A nanobody against an Actinomycetes carrier domain-containing protein

Target sequence: MSATTPAPVASSAPWDPRFEQVLRGALRLLSPGDVLAPDTCLSAAGMDSMSTIDTLMQLEDIYEVTFPDDRLTGETFATPGALWAVLGELRAAG

Starting nanobody, numbered sequentially along the chain: QVQLVESGGGLVQAGGSLRLSCAASGSAISDFDVGWYRQAPGKQRELVAAIDTGGDIHYADSVKGRFTLSRDNAKNTVYLQMNSLKPEDTAVYYCNVVGWRIYWGQGTQVTVSS

Predicted complex (target, then binder):
């Protein structure tokens, strides 16, 4: 009988932990045990105008990007997946 | 299309007062959540004060009791009255509105000398 190293647990998040931490700080209706999914409706999870702007500013600082005017839309901030995709585009450009 | 113009910044001694204005065009300011933000050199932009469409106002702890946010719908303008100013209030102040999209003004410089 031999001991084996447990297989690593695959991450279910399509984004890195800093992104998730920022979003969870803005989502006052999301419990710590709830899953943040790519299609989670951010407004239903508690994101409002002030937390949207705070999220924007934190992401710009952490990832050293600037969201262009044409991306400052409700569609960009509708879900984590939409926001992460736009962020990914901006990181690749810069 | 909404345009925002901030005004009222300047140089003032500690203990003094300034009133900032954020004049909107293109839509009624009452239709938006409106906020004042500031950015000091080398720091992140931070919330100062905000008013929602229902008239509820929030202030950052650092400015409570010294700053007053108000809205004049007839002039399509939001004001930030800043009293008892301190050197740490020195920053560029930005107006922001959130509706179907996010709009920023160009900013106005406030400098508080000791």

All structures and binding outcomes here were computed, and none has been measured.

The first variant changed the binder's asparagine 96 to leucine and valine 98 to alanine, in CDR3. Both old residues lay against target Ile53, and Val98 also met Ser49. Predicted binding with these swaps worsened. Leu96 still reached Ile53, but Ala98 only grazed its two partners. Lost packing may be the reason, though neither swap was tried alone.

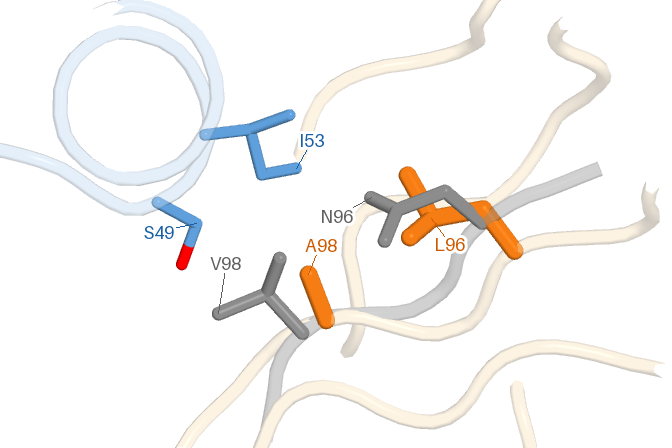
Asparagine 96 to leucine and valine 98 to alanine beside target Ser49 and Ile53, with old side chains gray, new ones orange and target residues blue. Throughout, dashed lines are the polar contacts of just the one model drawn; a bond that most other predictions lack is treated as absent in the text.

Next came aspartate 33 to asparagine and arginine 101 to aspartate. Asp33 had hydrogen-bonded to target Ser49, and Arg101 to the backbone of target Asp69. The pair was worth a look, because it severely impaired modelled binding. No reliable complex emerged. An aspartate near the target's Asp69 and Asp70 might have been repelled, but either swap could be responsible.

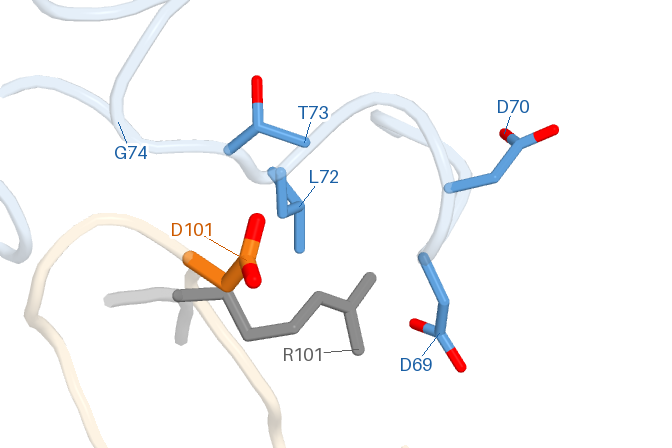
Arginine 101 to aspartate, with target Asp69, Asp70, Leu72 and Thr73.

Valine 34 to alanine in CDR1 and aspartate 52 to threonine in CDR2 replaced binder residues with no stable hold on the target. With both included, the nanobody was predicted to outbind the starting design, and it became the best design so far. Neither new residue made a lasting contact, so the contacts leave the gain unexplained.

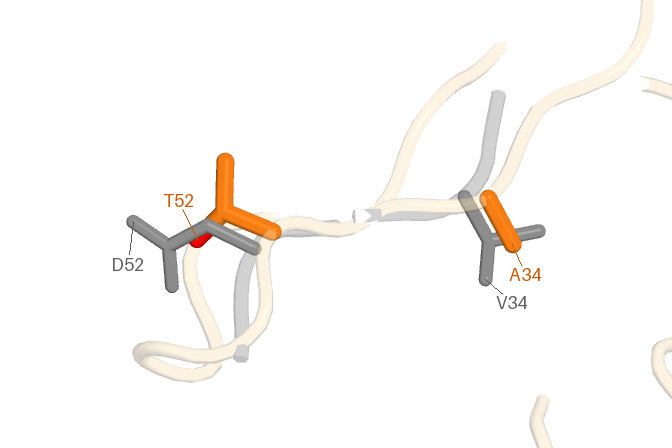
Valine 34 to alanine and aspartate 52 to threonine, with no target residue close enough to draw.

On that background, arginine 101 to isoleucine removed a side chain that bonded to the target's Asp69 backbone and rested on Thr73. Computed binding fell sharply, and the nanobody could not be placed with confidence. Isoleucine has neither arginine's reach nor its hydrogen-bond donors, which this acidic patch probably needs.

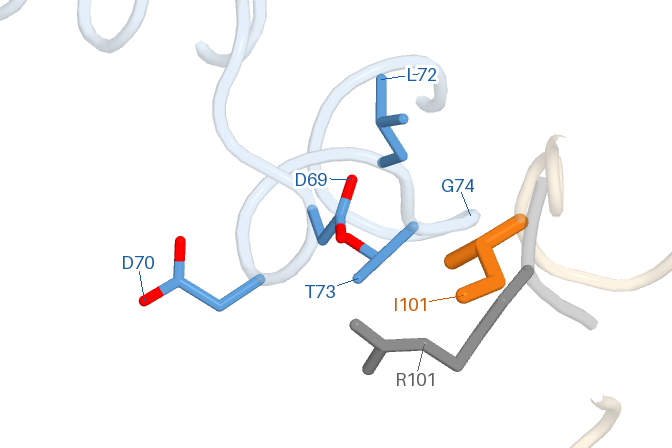
Arginine 101 to isoleucine, laid onto the earlier pose near target Asp69, Asp70 and Thr73.

Arginine 101 to asparagine was then paired with isoleucine 102 to valine. Next to Arg101's contacts with target Asp69 and Thr73, Ile102 nestled against target Ile53, Leu72 and Phe77, and shared a main-chain hydrogen bond with Leu72. The variant was notable for a large predicted loss of binding. It gave no trustworthy pose. Both side chains were shortened, although losing arginine may have been enough.

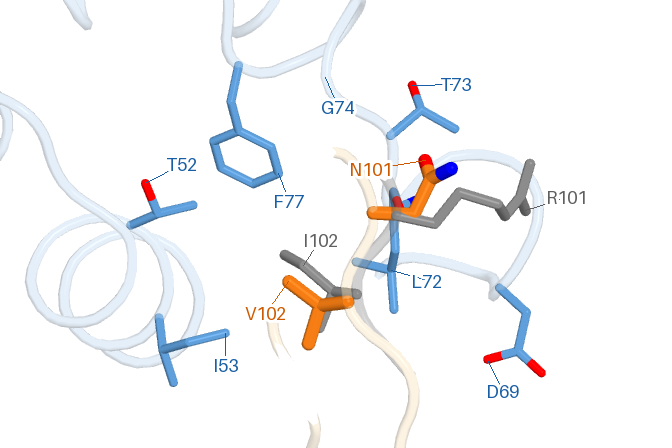
Arginine 101 to asparagine and isoleucine 102 to valine, laid onto the earlier pose by target Ile53, Asp69, Leu72 and Phe77.

Valine 98 to proline altered the residue lying over target Ser49 and Ile53. With proline there, the binder was expected to fall far short of the best design so far. Its position on the target became uncertain. Proline restricts the backbone and lacks an amide hydrogen, so it may have distorted CDR3.

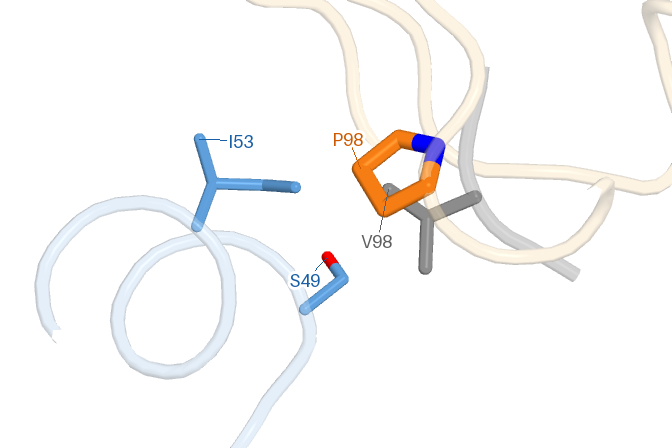
Valine 98 to proline, laid onto the earlier pose beside target Ser49 and Ile53.

Alanine 28 to aspartate in CDR1 and threonine 53 to serine in CDR2 changed binder residues that did not consistently touch the target. Predicted binding improved, and both swaps were carried forward. The new residues formed no persistent contacts either, so any effect was presumably indirect, perhaps through loop shape.

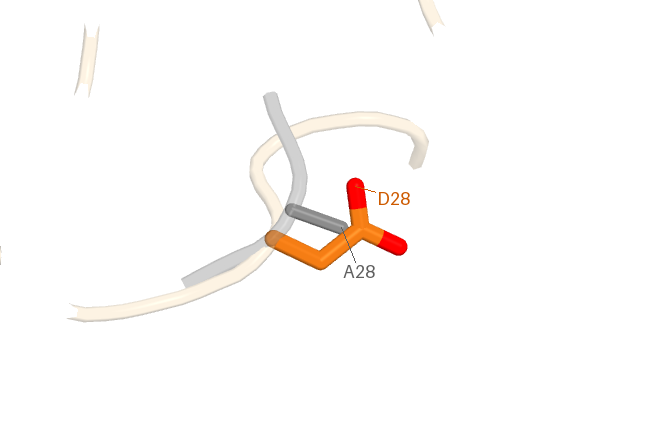
Alanine 28 to aspartate, with no target residue within drawing range.

The next variant combined aspartate 33 to glutamine with isoleucine 102 to phenylalanine. Asp33 had bonded to target Ser49, while Ile102 sat among target Ile53, Leu72 and Phe77. This one merited attention because modelled binding dropped steeply. There was no dependable pose to inspect. The ring may have fitted the hydrophobic patch poorly, but glutamine could also have upset the Ser49 bond.

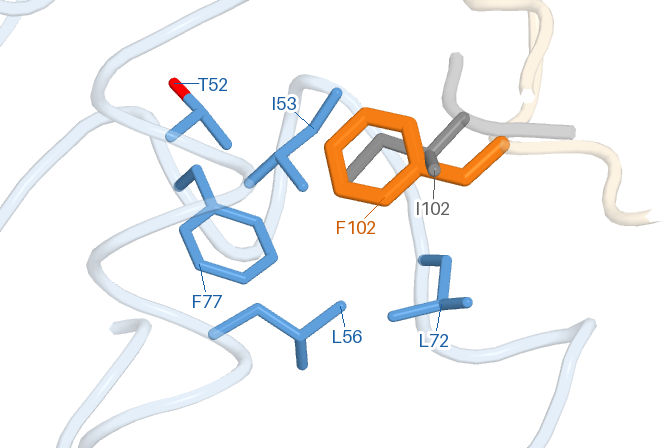
Isoleucine 102 to phenylalanine among target Ile53, Leu56, Leu72 and Phe77.

Alanine 50 to isoleucine came with isoleucine 102 to glutamine. The binder's Ala50 had touched the target's Met50, and Ile102 the patch around target Leu72. Carrying both swaps, the nanobody was predicted to trail the best design so far badly, and no convincing complex formed. Burying a polar amide among nonpolar side chains is a plausible cost, though added bulk at position 50 may have contributed.

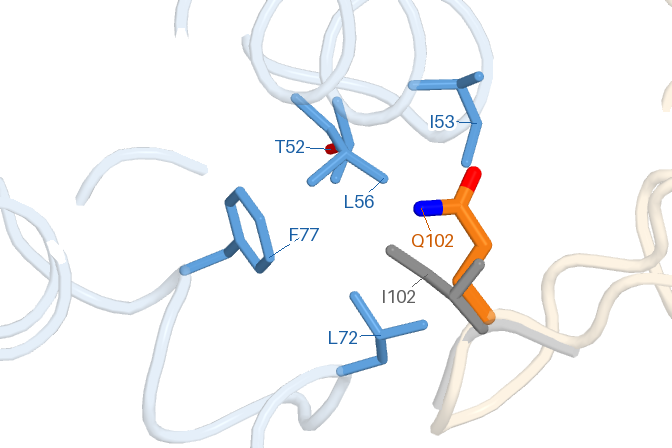
Isoleucine 102 to glutamine, laid onto the earlier pose among target Ile53, Leu72 and Phe77.

Tryptophan 100 to tyrosine and isoleucine 102 to threonine followed. Trp100 had begun with a main-chain hydrogen bond to target Gly74 but now only brushed it, while Ile102 still met target Ile53, Leu72 and Phe77. Computed binding worsened greatly, leaving the pose unresolved. Threonine is branched like isoleucine but smaller and polar, and likely suited that patch less well, although its effect was not isolated.

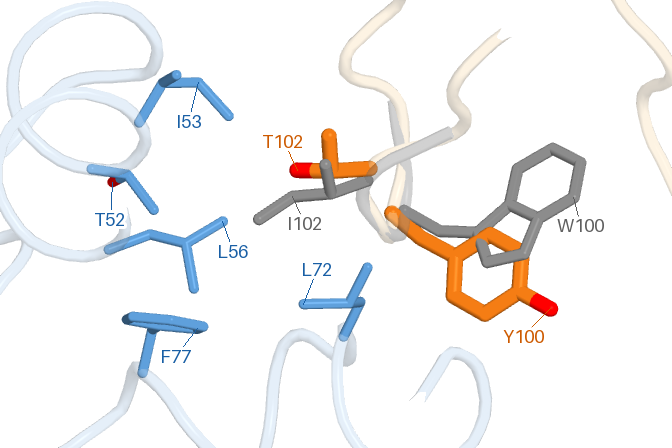
Tryptophan 100 to tyrosine and isoleucine 102 to threonine, laid onto the earlier pose with target Ile53, Leu72 and Phe77.

Tryptophan 100 to glutamate was tried alone, at the same glancing contact with target Gly74. The swap deserved a look, because it improved predicted binding, and it joined the best design so far. Glu100 also merely brushed Gly74, so no new contact accounts for the result. A charged side chain may simply suit the edge of the interface better than a large aromatic one.

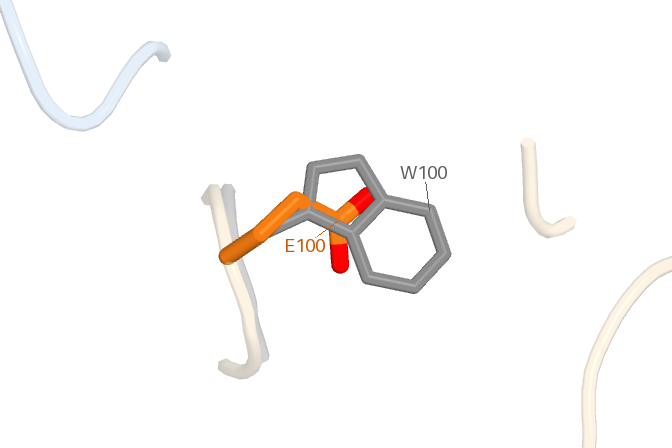
Tryptophan 100 to glutamate, with no target residue near enough to show.

Aspartate 33 to asparagine and isoleucine 102 to valine were then put together, at the bond to target Ser49 and the patch around target Leu72. As long as both were present, the binder was expected to do far worse than the best design so far. No pose was credible. Arg101 was intact this time, suggesting that Asp33's charge, Ile102's extra carbon or both mattered.

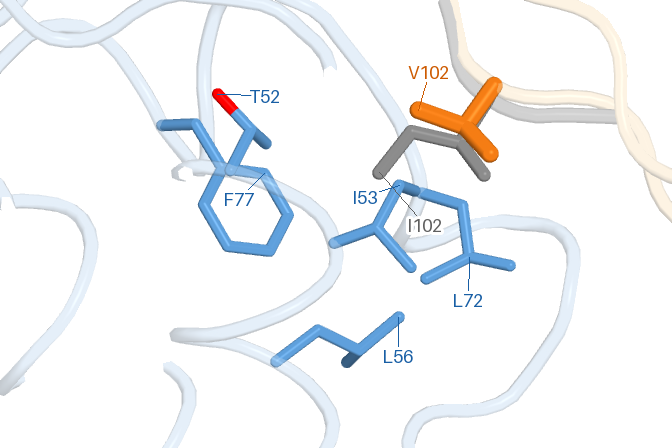
Isoleucine 102 to valine, laid onto the earlier pose near target Ile53, Leu72 and Phe77.

Isoleucine 102 to tyrosine changed only the residue seated against target Ile53, Leu72 and Phe77. Modelled binding deteriorated severely, and the nanobody found no well-defined placement. Here the loss belonged to position 102 alone, probably because the patch could not accommodate a large ring with a polar tip.

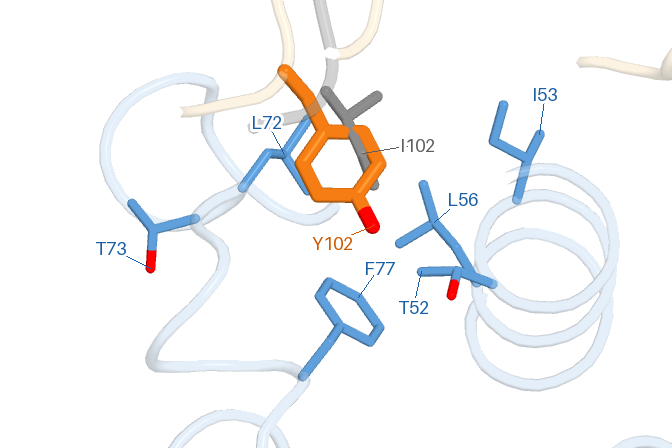
Isoleucine 102 to tyrosine among target Ile53, Leu56, Leu72 and Phe77.

Glycine 54 to aspartate added a side chain at a CDR2 position with no regular target partner. It was of interest because predicted binding hardly moved, and it was not kept. Asp54 found no partner either. Elsewhere, the binder's Gln44 regained a hydrogen bond to target Asp61 that the starting design had made, with no evident benefit.

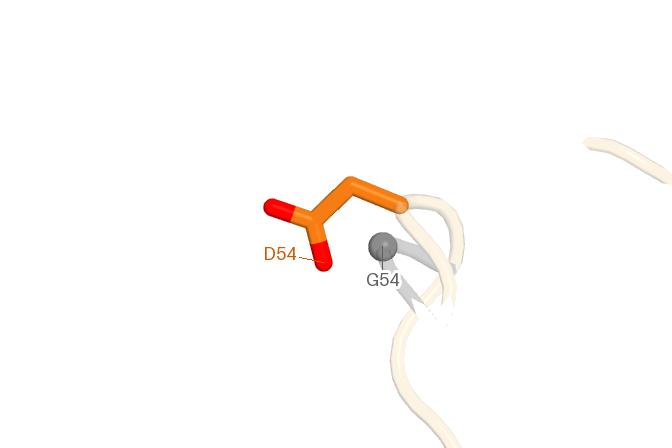
Glycine 54 to aspartate, with no target residue close enough to appear.

Valine 98 to glutamine returned to the contact with target Ser49 and Ile53. With glutamine included, the binder was predicted to track the best design so far closely, and valine stayed. Gln98 preserved both contacts and added a hydrogen bond to the Ser49 backbone. That bond may only have repaid the cost of stripping water from the amide.

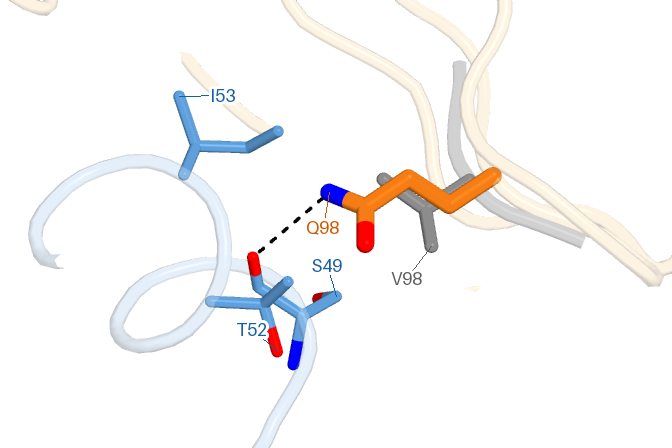
Valine 98 to glutamine beside target Ser49, Thr52 and Ile53.

Histidine 58 to glutamate was coupled with glycine 99 to aspartate. His58 in CDR2 had leaned on target Met50, while Gly99 in CDR3 had no consistent contact. Computed binding with the pair worsened. Glu58 still met Met50 and Asp99 gained no partner, so the contacts say little. A carboxylate may be a poorer neighbour for methionine, or CDR3 may have needed glycine's flexibility.

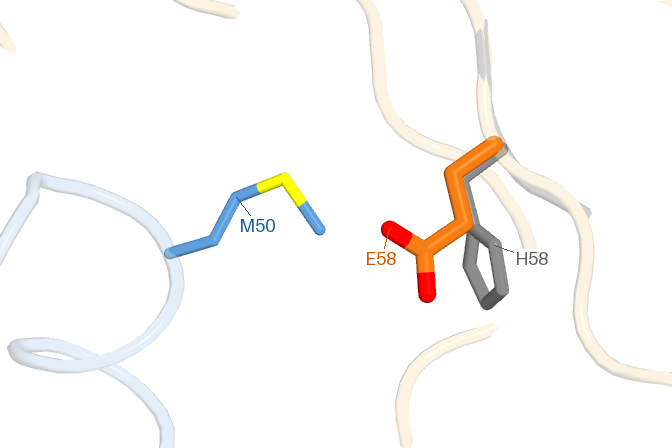
Histidine 58 to glutamate beside target Met50.

Alanine 50 to methionine was paired with arginine 101 to valine. Ala50 lay against target Met50. Arg101 by now formed a salt bridge with target Asp69 as well as the backbone bond, and rested on Leu72 and Thr73. The variant was instructive because predicted binding fell a long way. The new methionine still touched the target's Met50, but Val101 kept only Leu72. Losing the links to Asp69 is the likelier cause, in keeping with the earlier isoleucine swap at 101.

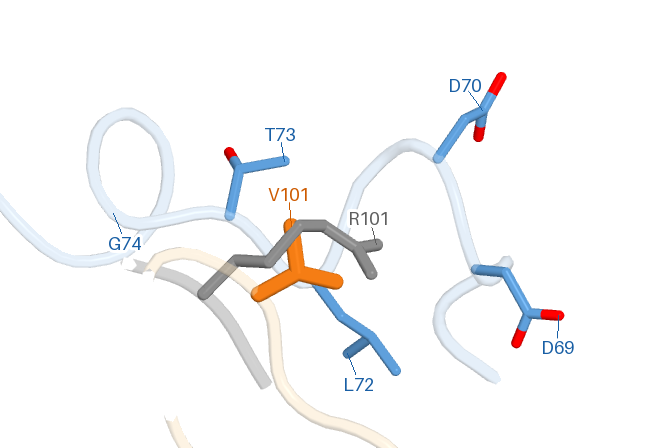
Arginine 101 to valine, with target Asp69, Asp70, Leu72 and Thr73.

Glutamate 100 to aspartate shortened the residue that skimmed target Gly74. With aspartate in place, the binder was expected to roughly match the best design so far, and glutamate was retained. Asp100 skimmed Gly74 too, suggesting that the acid's length mattered little.

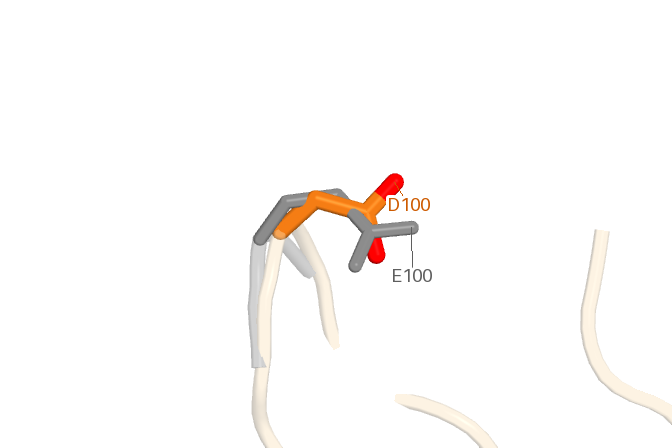
Glutamate 100 to aspartate, with no target residue near enough to draw.

The best design overall carried alanine 28 to aspartate, valine 34 to alanine, aspartate 52 to threonine, threonine 53 to serine and tryptophan 100 to glutamate. It was predicted to bind far better than the starting nanobody, with a confidently modelled interface.

Final sequence: QVQLVESGGGLVQAGGSLRLSCAASGSDISDFDAGWYRQAPGKQRELVAAITSGGDIHYADSVKGRFTLSRDNAKNTVYLQMNSLKPEDTAVYYCNVVGERIYWGQGTQVTVSS

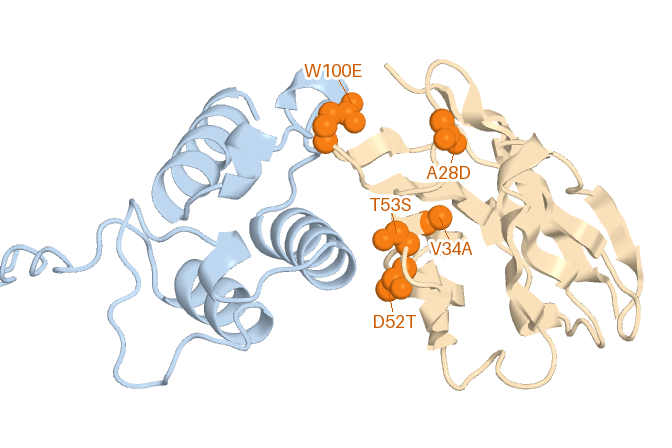
The whole final complex, with the target pale blue, the binder pale orange and side chains that differ from the start as orange spheres.

Against this target, the predictions favored keeping the binder's Arg101 and Ile102: a long, positive hydrogen-bond donor for target Asp69, and a branched hydrophobic side chain for target Ile53, Leu72 and Phe77. Every variant that replaced either fared far worse, including a single swap at each. Position 98 accepted valine or glutamine, both large enough to cover target Ser49 and Ile53. Asp33 at target Ser49, Asn96 at target Ile53, and the small Ala50 and ring-bearing His58 at target Met50 also seem best kept, though they were changed only in pairs. The untested framework residues Tyr37, Gln44, Arg45 and Trp104 completed the interface over target Ile53, Met57 and Asp61.

The predicted gains all came from positions with little or no target contact, including an acidic side chain at 100. The predictions therefore favor exploring that periphery, while avoiding proline at 98, shorter side chains without positive charge at 101, and aromatic or, less certainly, polar or smaller ones at 102.